# Designing a minibinder against ribosomal protein uS9

The target was uS9, a protein of the small ribosomal subunit. The site ran from its N-terminal helix, across neighbouring strands, to a helical region that mixes hydrophobic side chains with lysine and arginine.

Target sequence: MPRSRWSVFVMSLANATYATGKRKEAVAKVWIMSGSGKITVNKRDLGDYFGRDVLSMIVRQPFKVTDTVDKFDVVVSTNGGGISGQAGAIKHGISKALIIYEPEHRGVLKKAGFLTRDSRTVERKKYGQHKARKSTQYSKR

Starting binder, 76 residues: DLEEALDKFDEALGNPDISEEELEEVFMIVMDKLIKKADEYFEEDEDEEDLREIRRQMRRVKRKFVEKYEERFGRQ

Folding the sequences together gives this model.
Amino acid sequence: MPRSRWSVFVMSLANATYATGKRKEAVAKVWIMSGSGKITVNKRDLGDYFGRDVLSMIVRQPFKVTDTVDKFDVVVSTNGGGISGQAGAIKHGISKALIIYEPEHRGVLKKAGFLTRDSRTVERKKYGQHKARKSTQYSKR
Amino acid sequence: DLEEALDKFDEALGNPDISEEELEEVFMIVMDKLIKKADEYFEEDEDEEDLREIRRQMRRVKRKFVEKYEERFGRQ
């Protein structure tokens, strides 16, 4: 493998904030860096990659709730699952990267439910919690 | 082991004869360990002091790597 190719990859890691996101079988490797809002997925523009505006909007949600729209460029390498799962994985990875970049984003991202890999848990916990299953606060070994 | 990877990275920073491949390798290893440590924060221990330390080390490692790389190889 050419050494110059490794040097470019290594320098991009040195200049970006990296995280991984996961949703079901989908995995996303996410790099964020200061920029103008350009999002690239698997070497393609975000809209080009997903083709559906709703999936592109899902990927952008972490930037909307943190009020950082157009402040970062994003590079994503994703595989596995379907395109809907990949969009969720990317959202999860972006949310983690934003917190690593600036920890003050954690509150809003956690409140929005963007840090869980299973969005069903966030959406339905408040009313669908199983109170009939008694749980204790006992420490388990 | 993150502590071991950090020690090896620091040793590399102090090596005036380090090769480009060697420096890049120790940087990638320590960054991989730091990234995995951050994943543990998000999955298990949501202690903000742990995240703060991981973030501090990531920023330090990135800064020192760039400084050493430019010093050693920027003119080759």

The binder presented its second and third helices and the loop between them. Every structure and binding outcome here was computed, and none was measured. Each variant was built on the working design, meaning the best so far, and compared with it. Mutations always refer to the binder.

## Charged contacts along the helices and loop

The first variant was Glu48→Asn/Lys62→Asn. Glu48 had formed a salt bridge with target Arg106, while Lys62 lay against target Ala14 and hydrogen-bonded to the Ala16 backbone. The pair was predicted to bind worse. No reliable pose emerged, so neither asparagine could be assigned contacts or blame.

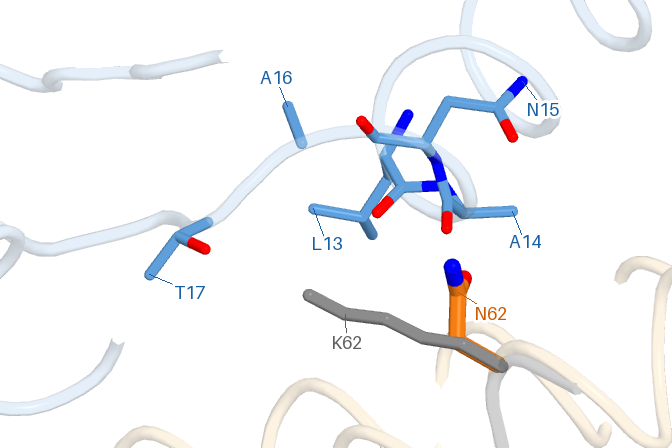
Lys62→Asn near target Leu13 to Thr17, with the old side chain gray, the new one orange and target residues blue. Each close-up shows one of several predicted models, with close polar atoms joined by dashes; the text follows the consensus of the predictions, so the two can differ.

In Glu46→Gln/Leu51→Tyr, the loop glutamate had paired with target Arg106 and Lys110, and the leucine had grazed Ile99, Ile100 and Pro103. This variant came out behind in the prediction, with its placement uncertain. Lost charge or added bulk could have been responsible.

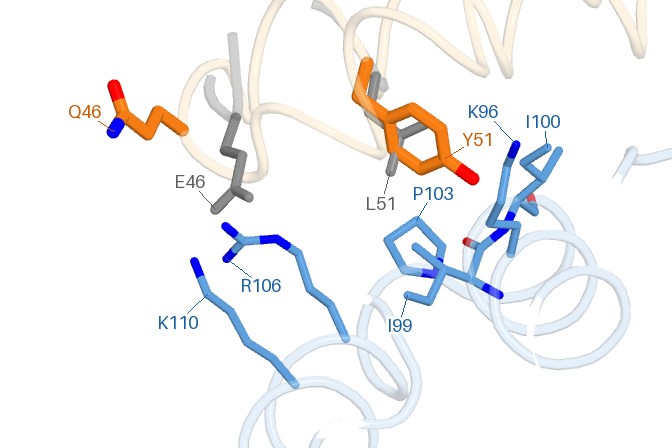
Glu46→Gln/Leu51→Tyr near target Ile100, Pro103, Arg106 and Lys110.

Glu20→Gln/Glu43→Leu replaced a hydrogen bond to target Ser7 and a salt bridge to target Arg117. The modelled interface was about as good as before. In a shifted pose, Gln20 still bonded to Ser7, and Leu43 rested on target Leu115 and Thr116, its backbone bonding to Lys110. Binder Tyr41 lost its bond to Arg106, so gains and losses may have cancelled.

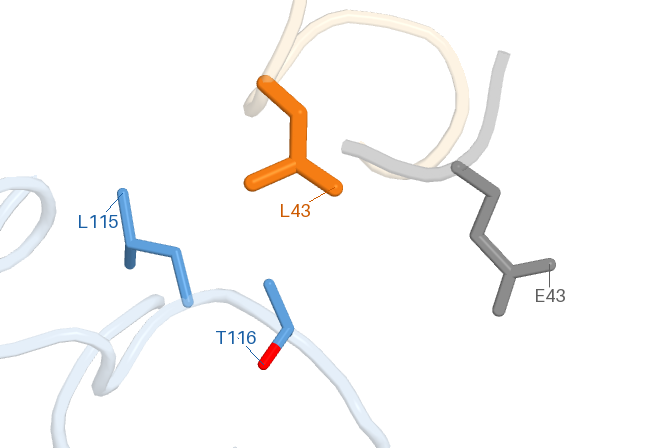
Glu43→Leu beside target Leu115 and Thr116.

Next came Asp39→Ser/Arg55→Glu. Asp39 had engaged target Thr20 and Lys96, while Arg55 lay on target Pro103 and bonded to the backbone of Ile100 and Tyr101. The modelled interface deteriorated sharply, leaving no dependable pose. Glutamate cannot donate hydrogen bonds to backbone carbonyls as arginine can, though the loss of Asp39 may also have mattered.

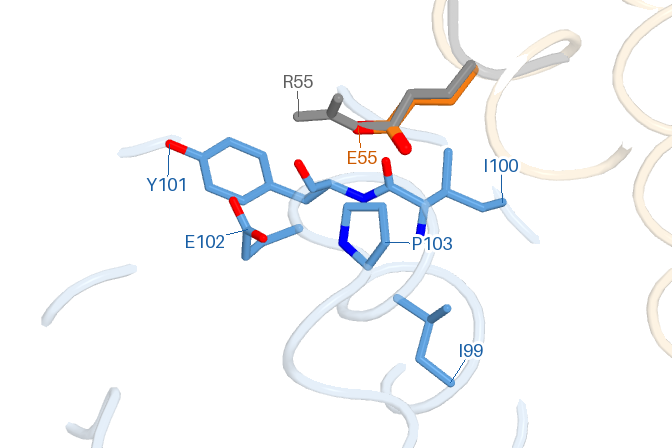
Arg55→Glu near target Ile99 to Pro103.

Glu21→Leu/Glu48→Asp altered the acids paired with target Arg3 and Arg106, respectively. Predicted binding was worse, and the binder could not be placed with confidence. Leucine removes a charge and aspartate shortens its reach, but the effects could not be separated.

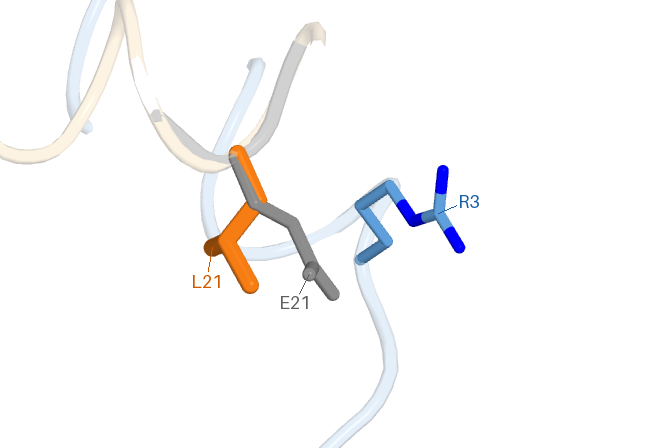
Glu21→Leu beside target Arg3.

With Phe42→Trp/Glu46→Trp, the residues replaced were a ring seated on target Lys96, Ile99 and Ile100 and the acid facing Arg106 and Lys110. The variant fell behind in the prediction. Its pose was too uncertain to interpret, although such large rings might have crowded this end.

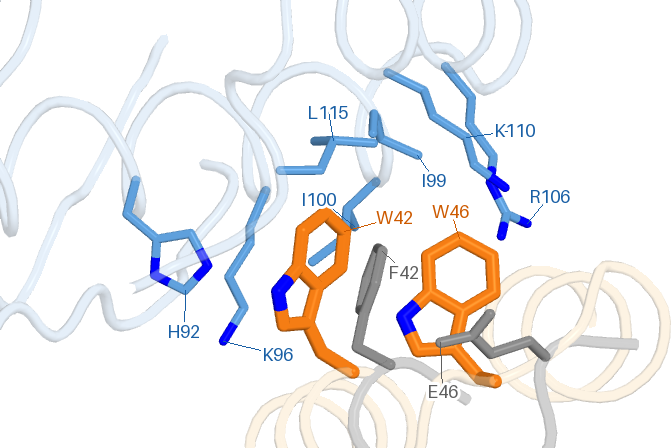
Phe42→Trp/Glu46→Trp near target Lys96, Ile99, Ile100, Arg106 and Lys110.

Arg55→Tyr/Met58→Phe exchanged the arginine bonded to the target's Ile100 and Tyr101 backbone, along with a methionine that only brushed Ile100. It was predicted to bind worse and gave no trustworthy pose. Losing the arginine's hydrogen bonds was one possible cause. The starting binder remained the working design.

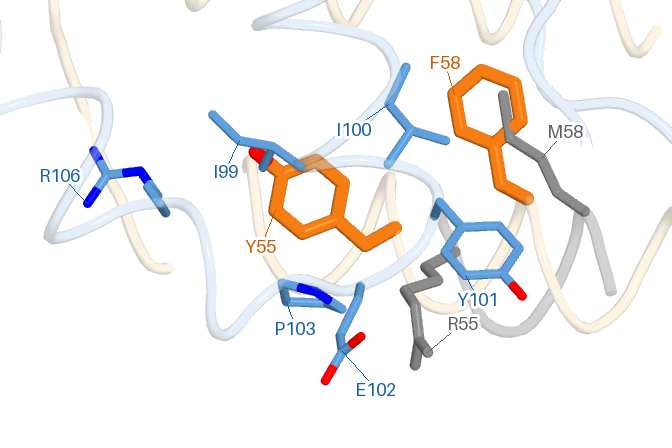
Arg55→Tyr/Met58→Phe near target Ile100, Tyr101 and Pro103.

## The binder's loop and the target's strands

Glu46→Gly/Glu48→Asn/Lys62→Asn removed the acids facing target Arg106 and Lys110, plus the lysine at target Ala14 and Ala16. The modelled interface improved greatly, and this became the working design. Gly46 bonded to Arg106 through its backbone. Asn48 lay on target Pro103 and bonded to Glu104 and Arg106, while Asn62 sat against Leu13 and bonded to the backbone of Leu13 and Ala16.

The pose shifted too, bringing binder Met28 onto target Tyr18 and Trp31, and binder Met31 onto Tyr18, at the cost of some contacts with the N-terminal helix. Only Gly46 distinguished this variant from the first, so it made the difference in that background. Its flexibility may have let the binder settle where the asparagines were useful, but it was never tried alone.

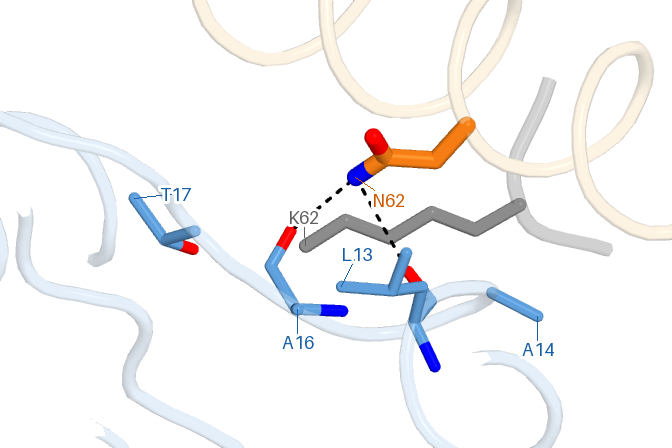
Lys62→Asn with target Leu13, Ala14, Ala16 and Thr17.

Phe27→Tyr added a hydroxyl to a ring that now rested on target Leu13. It came out ahead in the prediction and was kept. Tyr27 retained Leu13, reached target Trp6 and hydrogen-bonded to Trp31. Binder Met28 also gained target Lys29, while binder Glu70 left Met11. The hydroxyl probably helped by adding a polar anchor without sacrificing aromatic packing.

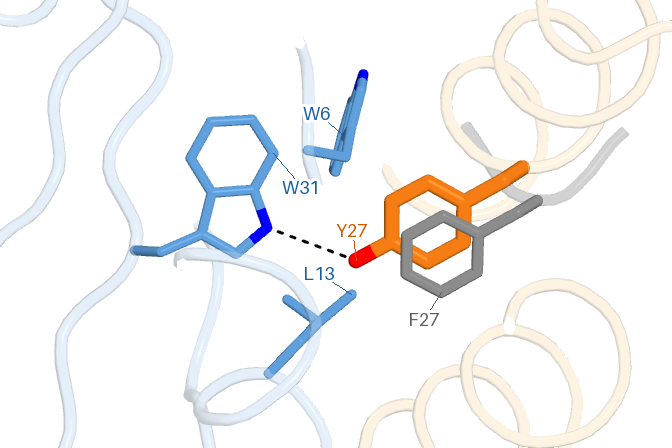
Phe27→Tyr with target Trp6, Leu13 and Trp31.

## Around target Ile100 and Tyr18

Arg55→His was tried alone, at a point when the arginine lay on target Ile100 and Tyr101 and bonded to the Tyr101 backbone. Predicted binding barely changed, so Arg55 stayed. Histidine covered the same residues and bonded to target Thr17 and the Ile100 backbone, apparently a fair exchange.

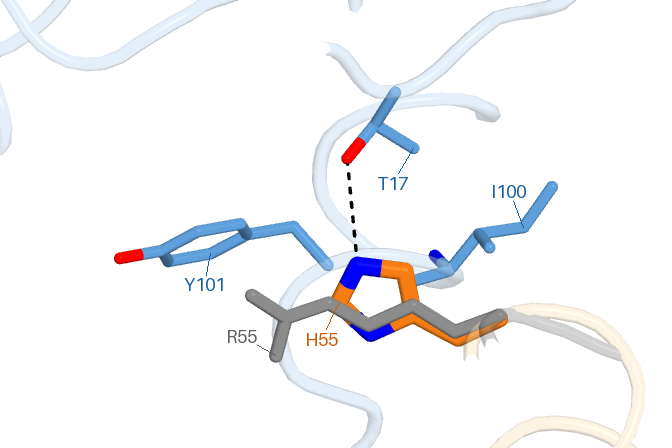
Arg55→His with target Thr17, Ile100 and Tyr101.

Arg55→Tyr put a larger ring in place of those same arginine contacts. The modelled interface deteriorated. Tyr55 touched target Ile100 and bonded to the Tyr18 backbone but lost Tyr101. Binder Met28 and Asp32 also lost Tyr18, and binder Ala38 lost Ile100, suggesting that this ring disturbed its neighbours where histidine had fitted.

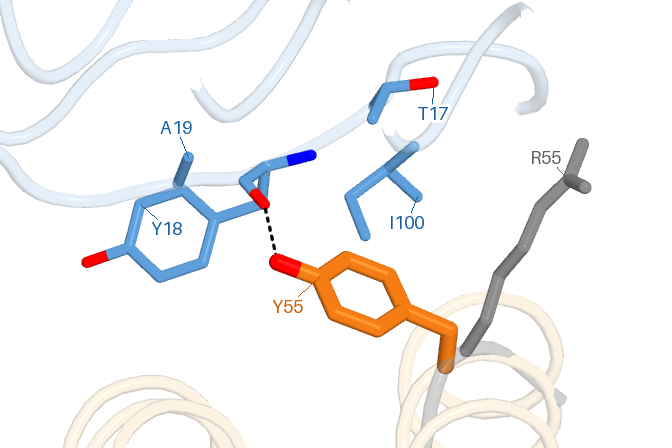
Arg55→Tyr with target Thr17, Tyr18, Ala19 and Ile100.

In Phe42→Met/Met58→Gln, the phenylalanine had covered target Lys96, Ile99 and Ile100, and the methionine had touched Tyr18 and Ile100. The pair was predicted to bind better and was carried forward. Met42 kept the ring's partners, while Gln58 lay on Tyr18 and bonded to its backbone. An amide suits an exposed strand edge, but a better fit by flexible methionine could also have contributed.

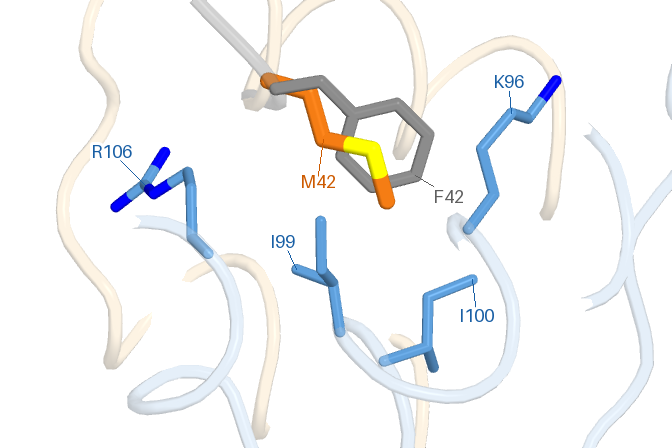
Phe42→Met with target Lys96, Ile99, Ile100 and Arg106.

Asp45→Gly/Arg55→His/Arg63→His changed residues with marginal contacts to target Arg106 (Asp45) and Ala14 (Arg63), plus the arginine on Ile100 and Tyr101. The prediction put it roughly level, and it was not kept. Gly45 remained peripheral, His55 kept the packing and bonded to target Thr17, and His63 bonded to the Ala14 backbone. The added contacts brought no evident net benefit.

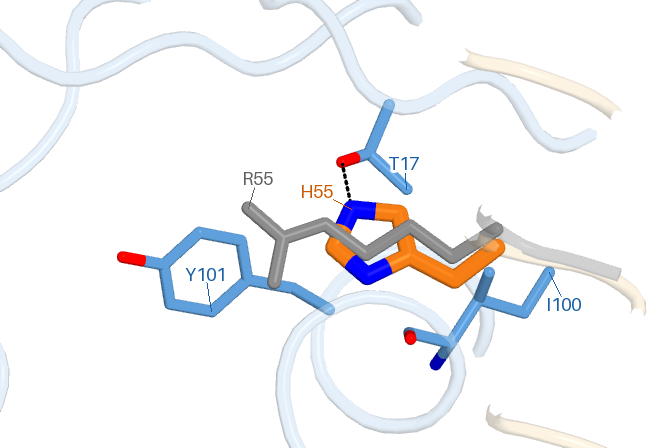
Arg55→His beside target Thr17, Ile100 and Tyr101.

## The flanks and centre of the interface

Asp39→Tyr/Asn48→Leu/Phe73→Asp replaced, in order, a salt bridge to target Lys96, a residue touching Pro103 and bonding to Arg106, and one whose backbone bonded to Arg3. It came out behind in the prediction. Tyr39 and Leu48 merely packed against their former partners, with Leu48 also touching Glu104, and Asp73 made no lasting contact. Binder Tyr27 lost its bond to Trp31. Packing probably failed to repay the lost polar interactions.

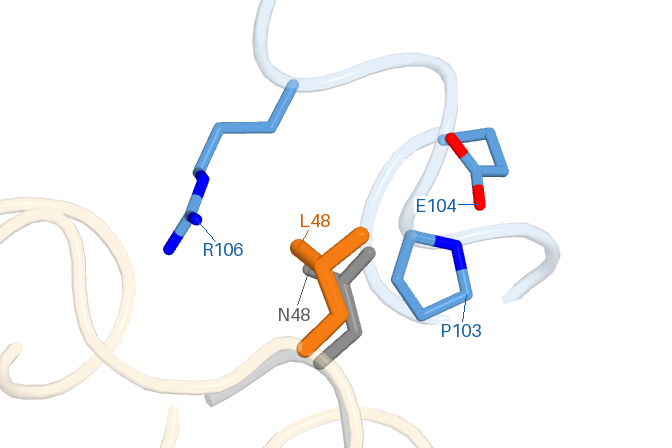
Asn48→Leu with target Pro103, Glu104 and Arg106.

Val26→Ala/Arg55→His combined a position without regular target contact and the arginine on target Ile100 and Tyr101. The modelled interface was essentially no better or worse. Ala26 stayed clear of the target and His55 again bonded to Thr17, consistent with both being tolerated. Neither was adopted.

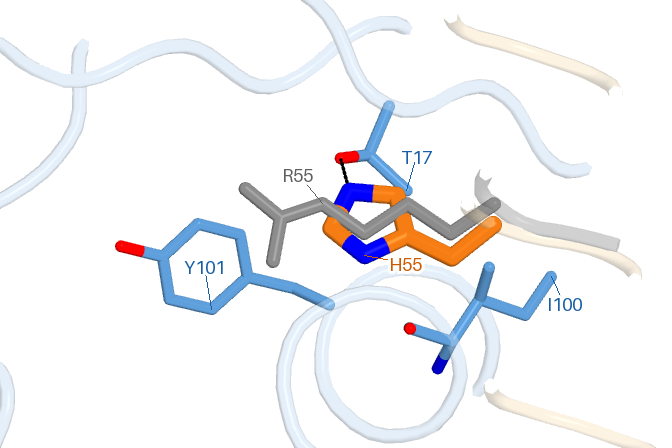
Arg55→His near target Thr17, Ile100 and Tyr101.

For Arg63→Ala/Glu70→Asn/Phe73→Trp, the old contacts were light ones from Arg63 to target Ala14 and from Glu70 to Val10 and Met11, plus the backbone bond from Phe73 to Arg3. The variant was predicted to bind about equally well, and the working design stood. Only Asn70 still grazed the target, at Val10, so these side chains had probably contributed little.

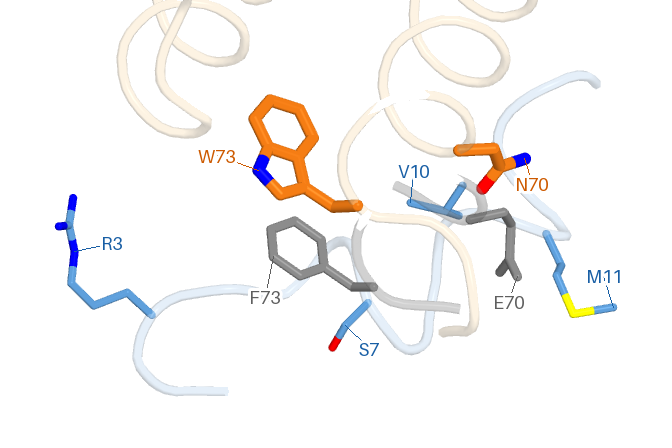
Glu70→Asn/Phe73→Trp near target Arg3, Ser7, Val10 and Met11.

Glu20→Gln/Asn62→Phe/Gly74→Arg involved faint contacts from Glu20 to target Trp6 and from Gly74 to Arg3, together with Asn62, which bonded to the Leu13 and Ala16 backbone. Predicted binding was far worse. The pose moved, none of the new residues held a steady contact, and binder Tyr27 and Met28 lost Trp31. Phenylalanine cannot supply the asparagine's hydrogen bonds, making it a likely culprit, though arginine near target Arg3 might also have been repelled.

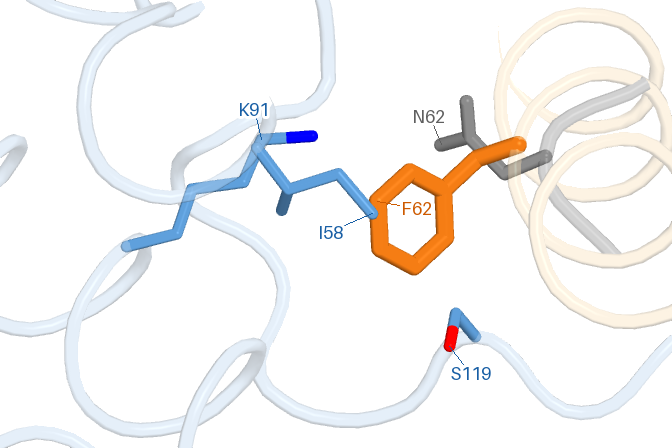
Asn62→Phe with target Ile58, Lys91 and Ser119.

In Ile35→Ala/Gly74→Ile, the isoleucine had pressed against target Ala19, Lys96 and Ile100, while the glycine scarcely reached Arg3. The modelled interface improved, making this the working design. Ala35 sat on target Tyr18, and Ile74 covered Ser7 and Met11. Binder Asp39, Asn48 and Phe65 gained contacts with Lys96, Glu104 and Val10, respectively. Less central bulk may have allowed closer seating as the tail added hydrophobic coverage, but neither mutation was tested separately.

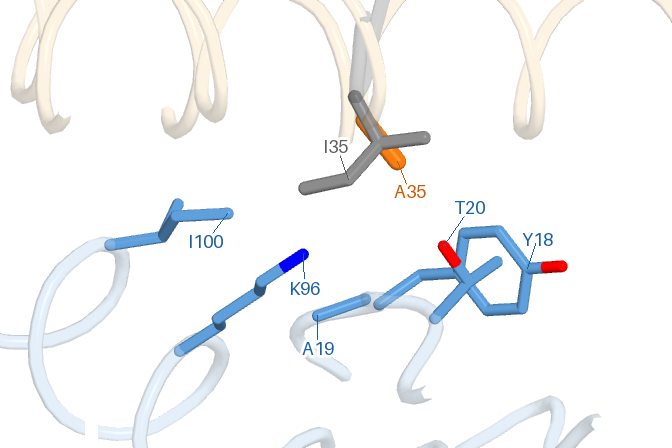
Ile35→Ala with target Tyr18, Ala19, Thr20, Lys96 and Ile100.

Arg55→His was tried on this background, where arginine still lay on target Ile100 and Tyr101 and bonded to the latter's backbone. It came out about even in the prediction and was not retained. Histidine preserved the packing and bonded to target Thr17 instead, which again seemed an equivalent arrangement.

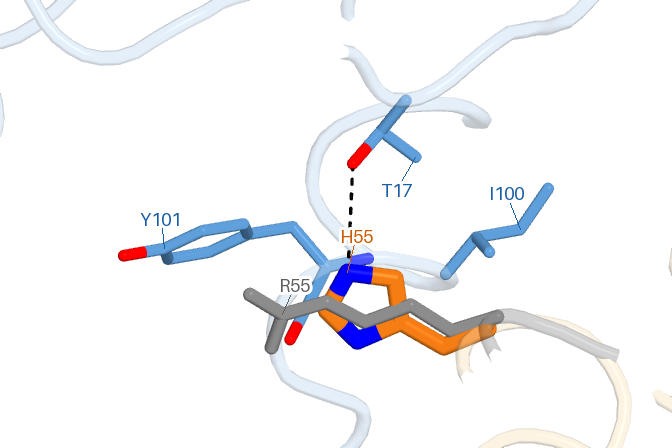
Arg55→His among target Thr17, Ile100 and Tyr101.

## What this target wants from a binder

The best design carried Phe27→Tyr/Ile35→Ala/Phe42→Met/Glu46→Gly/Glu48→Asn/Met58→Gln/Lys62→Asn/Gly74→Ile. It was predicted to bind far better than the start, with a confidently modelled interface.

Final binder: DLEEALDKFDEALGNPDISEEELEEVYMIVMDKLAKKADEYMEEDGDNEDLREIRRQQRRVNRKFVEKYEERFIRQ

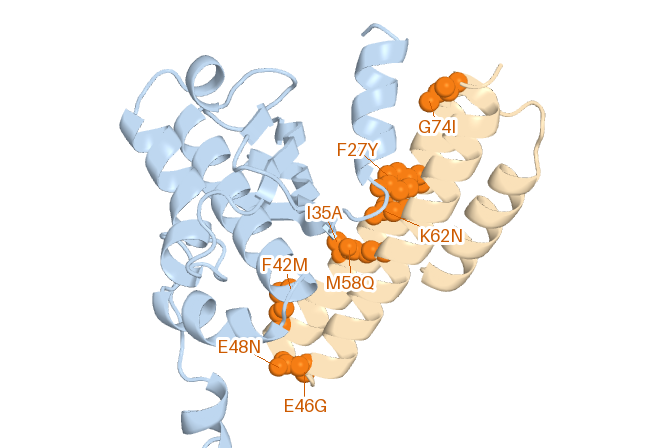
The final complex, with the target pale blue, the binder pale orange and side chains that differ from the start as orange spheres.

The predictions favored hydrophobic coverage of the target's N-terminal helix by binder Phe65, Val66, Tyr69 and Ile74, with Tyr27 packing there while bonding to target Trp31. Around target Tyr18, they favored methionines at binder positions 28 and 31 and a small residue at 35. Binder Met42 covered the target's Ile99 and Ile100, beside the salt bridge from binder Asp39 to Lys96.

Exposed target backbone was best served in the models by amides at binder positions 58 and 62, while position 55 accepted arginine or histidine. Near target Arg106, the favored combination was glycine at 46 and asparagine at 48, even though acids looked like natural partners. Several of these preferences emerged only in combination.

The predictions argued against tyrosine at 55. Less certainly, since other mutations came along, they disfavored glutamate at 55, phenylalanine at 62, tryptophans at 42 and 46, and giving up the polar contacts at 39 and 48 for packing alone.